# Nanobody design against a DUF1871 family protein

A helical methionine marks this site on the target, a DUF1871 family protein from Bacillaceae. An acidic stretch and a phenylalanine lie nearby.

Target sequence: MEKGAIYTHFPQGCVLIAYKEEINMERSANNVVTKHVNNWDPELLLEMGAPDDEYEFEIERITKEISRCQDEIEVAEVIKDIFDDSFGRDFPLEECLEIAKKIWVNLHN

Starting nanobody (VHH): DVQLVESGGGLVQPGGSLRLSCAASESIVSKNAMAWYRQGPGEQRELVAVIFRKGATNYADSVKGRFTISRDNAKNMVYLLMSNLRPEDTAVYYCNRIRSSPWGQGTQVTVSS

Predicted complex (target, then binder):
């Protein structure tokens, strides 16, 4: 986890640092989720020439839920719920689990 | 529950134009990349054009500059404007989401003098 401060006033430096750390953690998790969702590309959108941010809404939603996940199975359920909702189809949990395992390892090593 | 109905095909002379329409359920057009495919006699179905959820498009090389895909989310419609048509564009045209089945009946386009 990388720490940084944008602004600091001595009495409130710990609050600013905690705020910056929370933003940095979320951006780091977002980067991991982005990498694995885009490599997965389950709708073949990127392969067919969609812009690199095609899955950004799914990625953002996953990233916001992932801090509450306690194992890769919960991550897989989050991915499935979000992708099922976004695309109106049934994504197999086994496929979501393969991606979830990669994300979980990268977030916890 | 997915329903896709293609229309607008017909017989047209080379150099002519047609506009194909695809009526689809609300949850399909607004939520998905939508594509037009075509299948000529004895041929495999091929991708012709795609429009992505944010509006970017891509085309098969054989139709670039002649075909334009578009959609109207409020009307739940996808369109293919075909211009400068050639005999090799003769096919049944289908709309669908990416990687989806089953297919609709399609709409026949025939380009012949």
């Amino acid at each position: 986890m990388e720490k940084g401060a944008i602004y600091t006033h001595f009495p409130q430096g710990c609050v600013l640092i905690a705020y910056k750390e929370e933003i940095n953690m979320e951006r780091s998790a977002n980067n991991v989720v982005t990498k694995h969702v885009n490599n997965w590309d389950p709708e073949l959108l990127l392969e067919m020439g969609a812009p690199d941010d095609e899955y950004e809404f799914e990625i953002e939603r996953i990233t916001k839920e992932i801090s509450r996940c306690q194992d890769e199975i919960e991550v897989a359920e989050v991915i499935k719920d979000i992708f099922d909702d976004s695309f109106g189809r049934d994504f197999p949990l086994e496929e979501c689990l393969e991606i979830a395992k990669k994300i979980w390892v990268n977030l916890h090593n | 529950d997915v329903q896709l109905v293609e229309s607008g095909g017909g017989l047209v002379q080379p150099g002519g134009s047609l506009r194909l329409s695809c009526a689809a359920s609300e949850s399909i057009v607004s939520k998905n990349a939508m594509a037009w495919y075509r299948q000529g006699p004895g041929e495999q179905r091929e991708l012709v054009a795609v429009i992505f959820r944010k509006g970017a498009t891509n085309y098969a090389d054989s139709v670039k500059g002649r075909f334009t895909i578009s959609r109207d989310n409020a009307k739940n419609m996808v369109y293919l404007l075909m211009s400068n048509l050639r005999p090799e564009d003769t096919a049944v045209y289908y709309c669908n989401r990416i990687r989806s089945s089953p297919w609709g009946q399609g709409t026949q386009v025939t380009v012949s003098s």

All structures and outcomes here were computed, and none was measured in an experiment. Numbering is sequential along each chain and follows no antibody scheme.

In the starting model, binder Leu47, Val50, Phe52, Ile98 and Asn58 surrounded target Met48, while binder Arg53 and Lys54 faced the acidic stretch. A script chose the mutations, all in the binder. Each mutant was built on the best design so far, the current lead, and compared with it.

## The methionine patch and its rim

The first mutant combined p.Arg97Tyr and p.Ile98Val in CDR3. Arg97 had grazed target Phe87 and Gly88, and Ile98 had rested on target Met48. The model expected binding to rise, and this became the current lead. Tyr97 found no steady partner, but Val98 met target Leu45 as well as Met48. Binder Lys31, Asn32 and Arg99 gained contacts too, so the loops may have settled more snugly, though neither mutation can be credited alone.

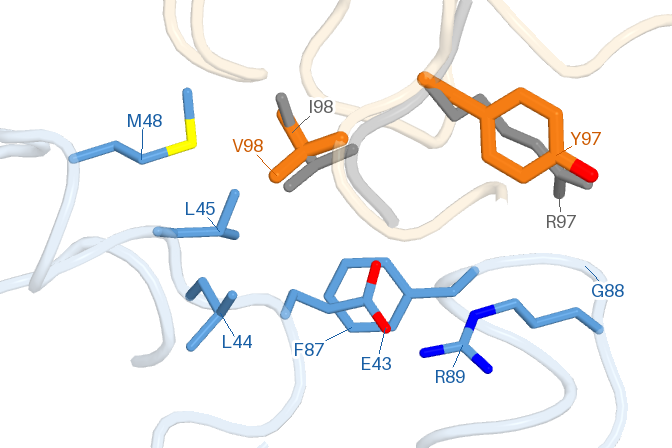
p.Ile98Val and p.Arg97Tyr near target Leu45, Met48 and Phe87, with old side chains gray, new ones orange and target residues blue. Dashes in these pictures mark polar contacts in a single prediction; the discussion ignores those that don't recur across predictions.

Next came p.Phe52Met in CDR2 and p.Val98Met. Both original residues had touched target Leu45 and Met48, with Phe52 also covering Gly49 and Ala50. The predicted effect on binding was strongly unfavorable. No reliable complex emerged, perhaps because flexible methionines define a surface less well than a ring and a compact branch.

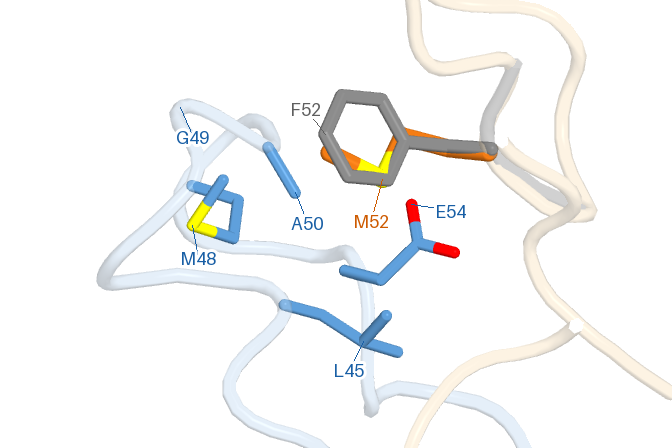
p.Phe52Met beside target Leu45, Met48, Gly49 and Ala50.

The pair p.Asn32Gly and p.Val50Thr altered a CDR1 residue hydrogen-bonded to the backbone of target Phe87 and a CDR2 residue lying against target Met48. The modelled mutant engaged the target far worse than the current lead. Gly32 made no lasting contact, Thr50 only brushed the methionine, and binder Lys31 lost its contacts. A looser loop or a hydroxyl beside a nonpolar patch could each have contributed.

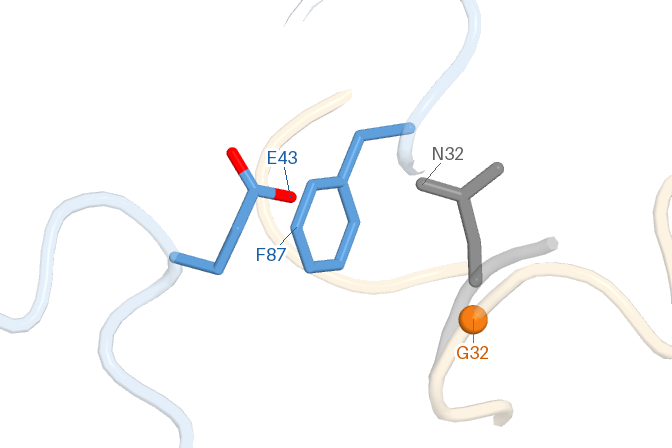
p.Asn32Gly near target Glu43 and Phe87.

Another mutant joined p.Lys31Tyr to p.Phe52Met. Lys31, in CDR1, had bonded to the backbone of target Asp85 and touched Ser86 and Phe87, while Phe52 had covered the methionine patch. Predicted binding was severely impaired. The model again could not place the binder with confidence, which cast suspicion on the recurring Met52 without isolating it.

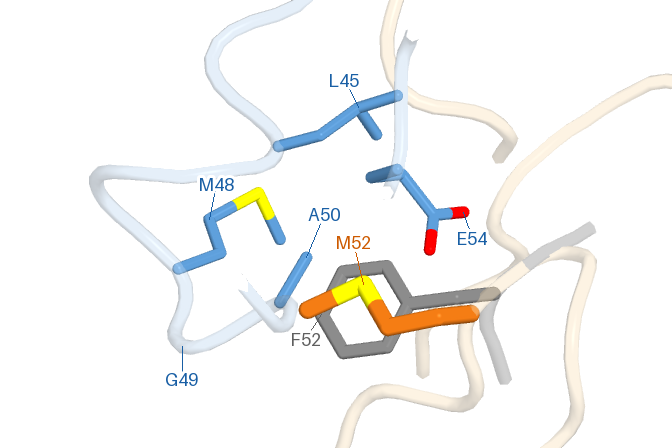
p.Phe52Met against target Leu45, Met48 and their neighbors.

## Charged edges and the hydrophobic center

Mutations p.Lys54Glu and p.Arg99Lys changed opposite edges of the interface. Lys54 had formed salt bridges with target Asp53 and Glu56. Arg99 had bonded to the backbone of target Pro42 and touched Glu43, close to the like-charged Arg89. Binding was expected to fall sharply. Glu54 held no steady contact, probably repelled by the target's acids, and Lys99 lay against target Leu44 without the backbone bond.

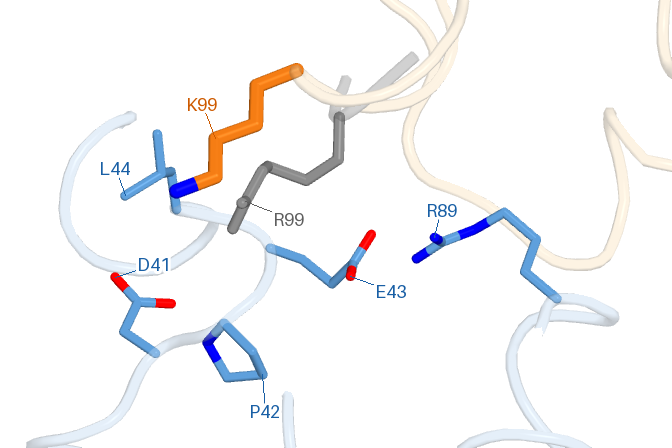
p.Arg99Lys near target Pro42, Glu43, Leu44 and Arg89.

The combination of p.Phe52Leu and p.Arg99Phe replaced the ring over target Met48 and the hydrogen-bond donor to target Pro42. The computed verdict was heavily unfavorable, and no trustworthy pose was found. Leucine is hydrophobic but lacks a flat face, and a phenylalanine side chain cannot donate that bond.

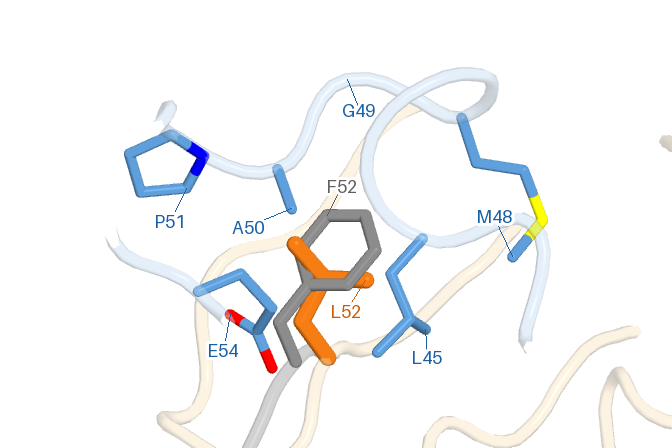
p.Phe52Leu beside target Leu45, Met48 and Pro51.

With p.Lys31Ile and p.Val98Gly, the changes fell on the lysine by target Asp85 to Phe87 and the valine against target Leu45 and Met48. Predicted engagement was much poorer than for the current lead. Neither new residue kept a stable contact, and binder Asn32 and Lys54 lost their bonds to the target backbone. Glycine plausibly left a gap at the hydrophobic center.

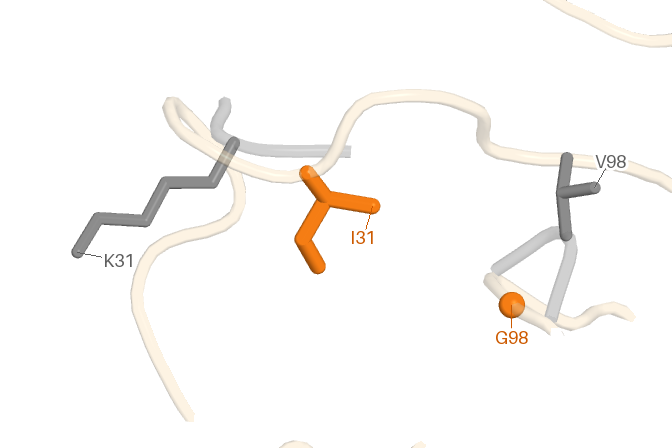
p.Lys31Ile and p.Val98Gly, with the old binder laid onto the new pose and no target residue near enough to draw.

Mutations p.Arg53Asp and p.Arg99Leu exchanged two arginines. Arg53, in CDR2, had paired with target Glu54 and Glu58, bonded to the Glu54 backbone and leaned on Phe87. Arg99 had held target Pro42. Modelled binding was badly impaired, with no dependable pose. Aspartate would bring negative charge to an acidic surface, and leucine offers no side-chain hydrogen bond.

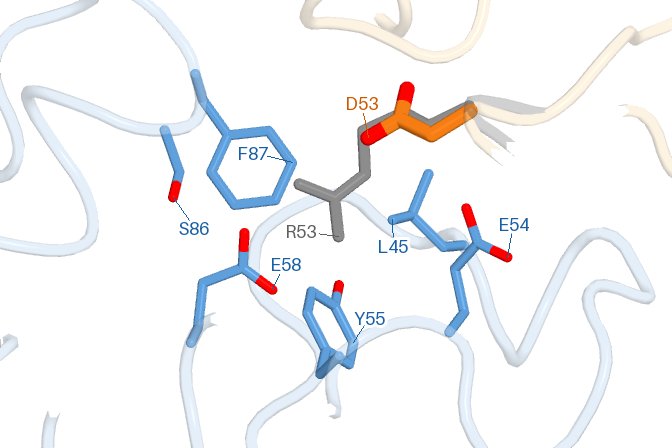
p.Arg53Asp facing target Glu54, Glu58 and Phe87.

The following mutant carried p.Lys31Asn, at the contact with target Asp85 to Phe87, and p.Phe52Trp, over the methionine patch. The model expected a steep drop in binding. Asn31 had no steady partner, while Trp52 kept the patch and extended to target Pro51 and Glu54. Binder Arg53 lost its salt bridge to that glutamate, suggesting that the larger ring disturbed its neighbor.

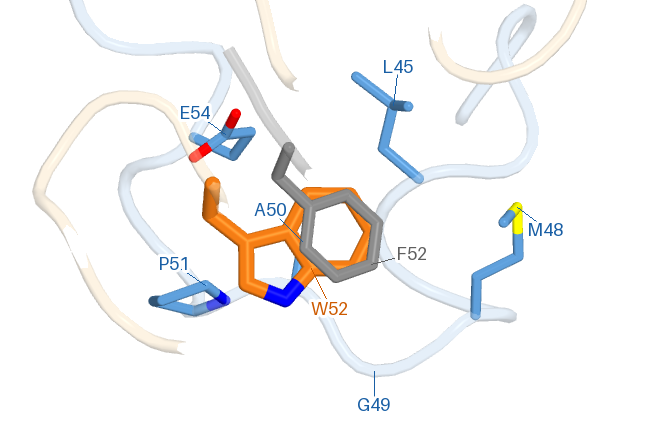
p.Phe52Trp beside target Met48, Pro51 and Glu54.

Then p.Phe52Gly was paired with p.Arg99Phe, removing the side chains that met target Leu45 to Ala50 and target Pro42. The prediction was decidedly unfavorable. The binder had no convincing placement, as might follow from losing a broad packing surface and a polar anchor together.

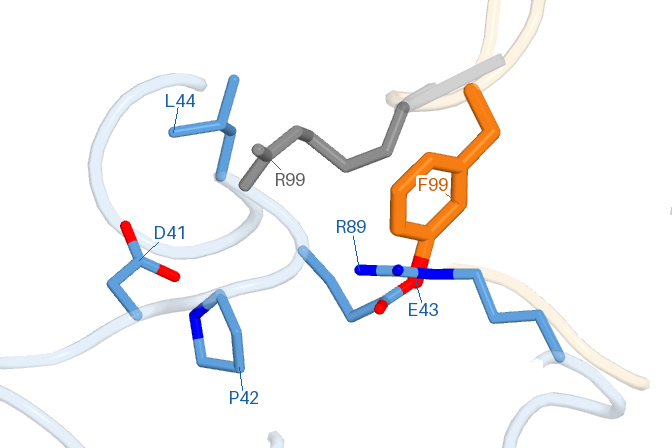
p.Arg99Phe near target Pro42, Glu43 and Arg89.

## Around target Phe87

Mutations p.Ala33Ile and p.Arg53Gln involved a CDR1 alanine that had just reached target Leu45 and the arginine spanning target Glu54, Glu58 and Phe87. The target was predicted to be engaged far less well, and the pose was uncertain. Glutamine cannot form salt bridges, and isoleucine may have been too bulky.

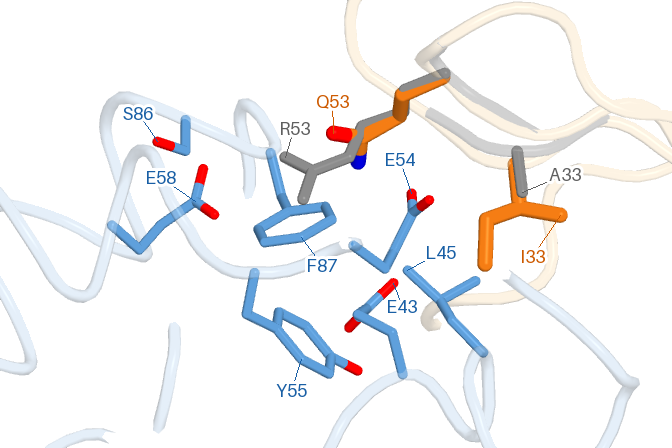
p.Arg53Gln and p.Ala33Ile, laid onto the earlier design's pose, near target Leu45, Glu54 and Glu58.

The next mutant combined p.Asn32Tyr with the reversion p.Tyr97Arg. Asn32 had bonded to the backbone of target Phe87, and Tyr97 had lacked a steady contact. Predicted binding improved, and this became the current lead. Tyr32 packed against Phe87 while Arg97 took over bonding to its backbone. Engaging the residue both ways may explain the gain, which came despite binder Lys31 losing its contacts.

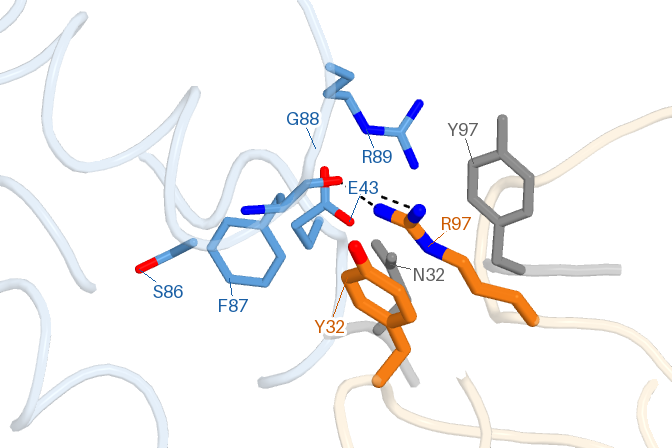
p.Asn32Tyr and p.Tyr97Arg around target Ser86, Phe87 and Gly88.

## The CDR2 and CDR3 contacts

Mutations p.Arg53Ile and p.Arg99Trp replaced the partner of target Glu54 and Glu58 and the arginine now lying along target Pro42 to Leu44. Binding was expected to decline greatly. Ile53 touched target Glu54 and Phe57 and bonded to the former through its own backbone. Trp99 bonded to the target Glu43 backbone and reached Met48. These contacts apparently did not make up for the lost salt bridges and Pro42 bond.

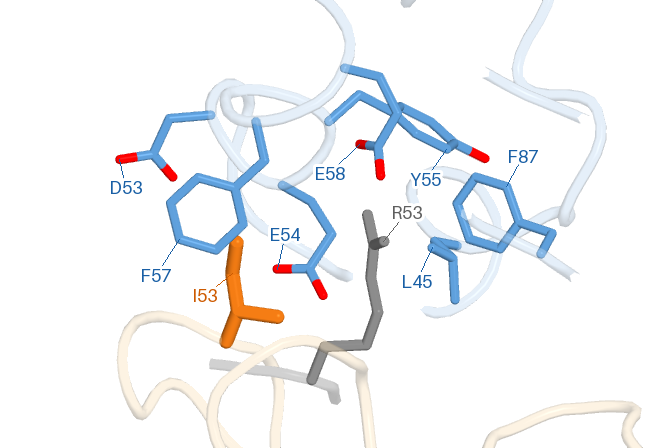
p.Arg53Ile among target Glu54, Phe57 and Glu58.

Both p.Asn58His in CDR2 and p.Arg99Ser changed residues bonded to the target backbone, at Met48 and Pro42 respectively. The computed effect on binding was markedly unfavorable. His58 only skimmed Met48, Ser99 bonded to the target Glu43 backbone instead, and binder Arg53 lost its salt bridge to target Glu54. Serine was probably too short to cover the loop as arginine had.

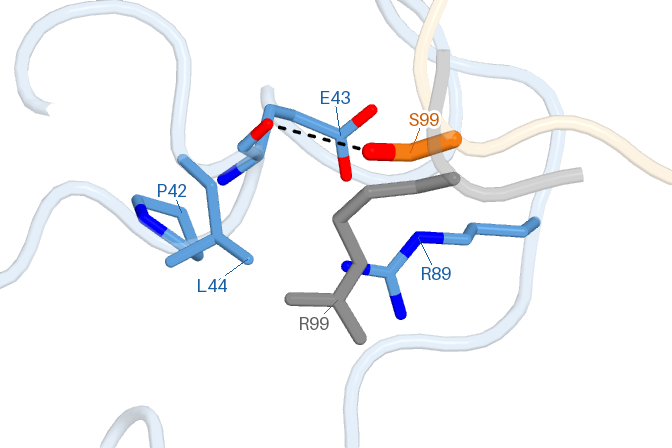
p.Arg99Ser near target Pro42, Glu43 and Leu44.

Next, p.Asn58Arg and p.Val98Ile altered the bond to the target Met48 backbone and the packing on target Leu45 and Met48. Modelled engagement was far below that of the current lead. Ile98 kept the same partners, but Arg58 lost the bond and binder Val50 left the methionine. Extra bulk on either side may have unsettled the fit.

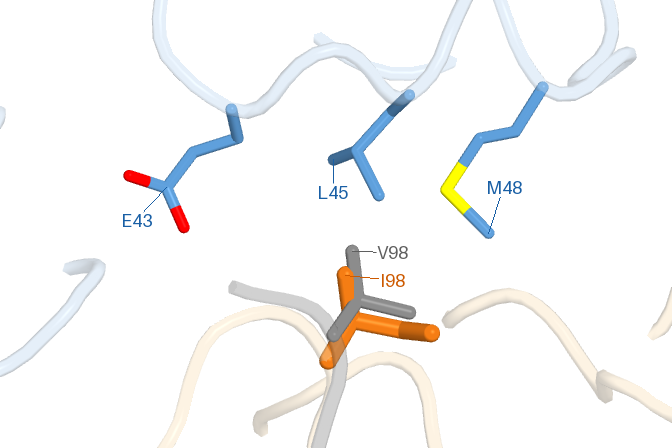
p.Val98Ile beside target Glu43, Leu45 and Met48.

The pair p.Val50Ile and p.Arg53Ile changed a contact with target Met48 and the charged link to target Glu54 and Glu58. Predicted binding was greatly impaired. Ile50 stayed on Met48 and Ile53 stayed against Glu54, but binder Leu47 and Tyr32 lost their packing. The missing salt bridges were again a likely cost.

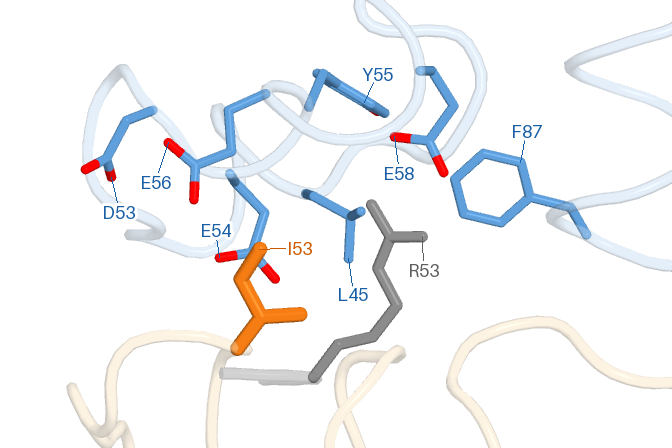
p.Arg53Ile near target Glu54, Glu58 and Phe87.

Mutations p.Phe52Tyr and p.Asn58Ser concerned the ring over target Met48 and the residue bonded to its backbone. The model expected binding to fall a long way. Yet Ser58 kept the bond, while Tyr52 retained the patch, bonded to the same backbone and reached target Pro51 and Glu54. The contacts did not explain this result.

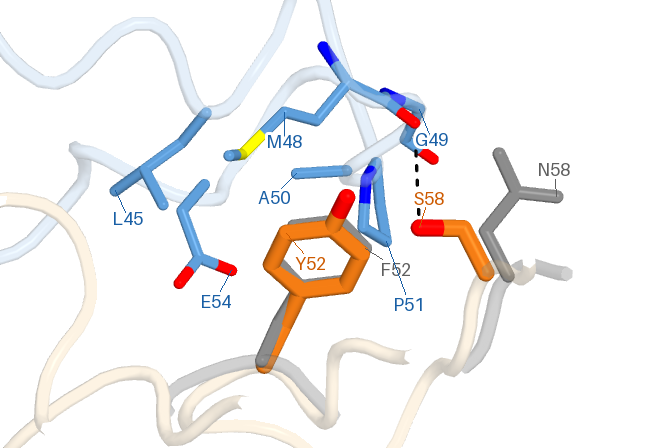
p.Phe52Tyr and p.Asn58Ser around target Met48, Gly49 and Pro51.

## What the target wants

The best design overall differed from the start by p.Asn32Tyr and p.Ile98Val. Its interface was modelled confidently, and its predicted binding was far better than the starting nanobody's.

Final sequence: DVQLVESGGGLVQPGGSLRLSCAASESIVSKYAMAWYRQGPGEQRELVAVIFRKGATNYADSVKGRFTISRDNAKNMVYLLMSNLRPEDTAVYYCNRVRSSPWGQGTQVTVSS

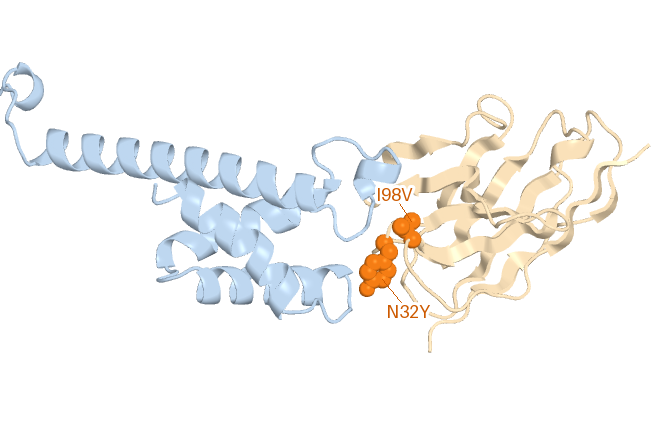
The final complex, with the target pale blue, the binder pale orange and side chains that differ from the start as orange spheres.

Mutations always came in pairs, so preferences at single positions remain inferences. The predictions favored enclosing target Leu45 and Met48 with nonpolar side chains: phenylalanine at binder position 52 and valines at 50 and 98, supported by Leu47, with Asn58 bonding to the Met48 backbone. They favored positive charge from binder Arg53 and Lys54 against the acidic stretch, and binder Arg99 along the target Pro42 loop despite the nearby target Arg89. Target Phe87 was best served by a ring at binder position 32 together with a backbone bond from binder Arg97, an arrangement that needed no contact from binder Lys31.

The predictions argued against acidic or neutral replacements in the basic CDR2 pair, and against glycine in the hydrophobic center. Every mutant that replaced binder Phe52, Arg53, Asn58 or Arg99 fared far worse in the model, even when the substitution was conservative or added contacts.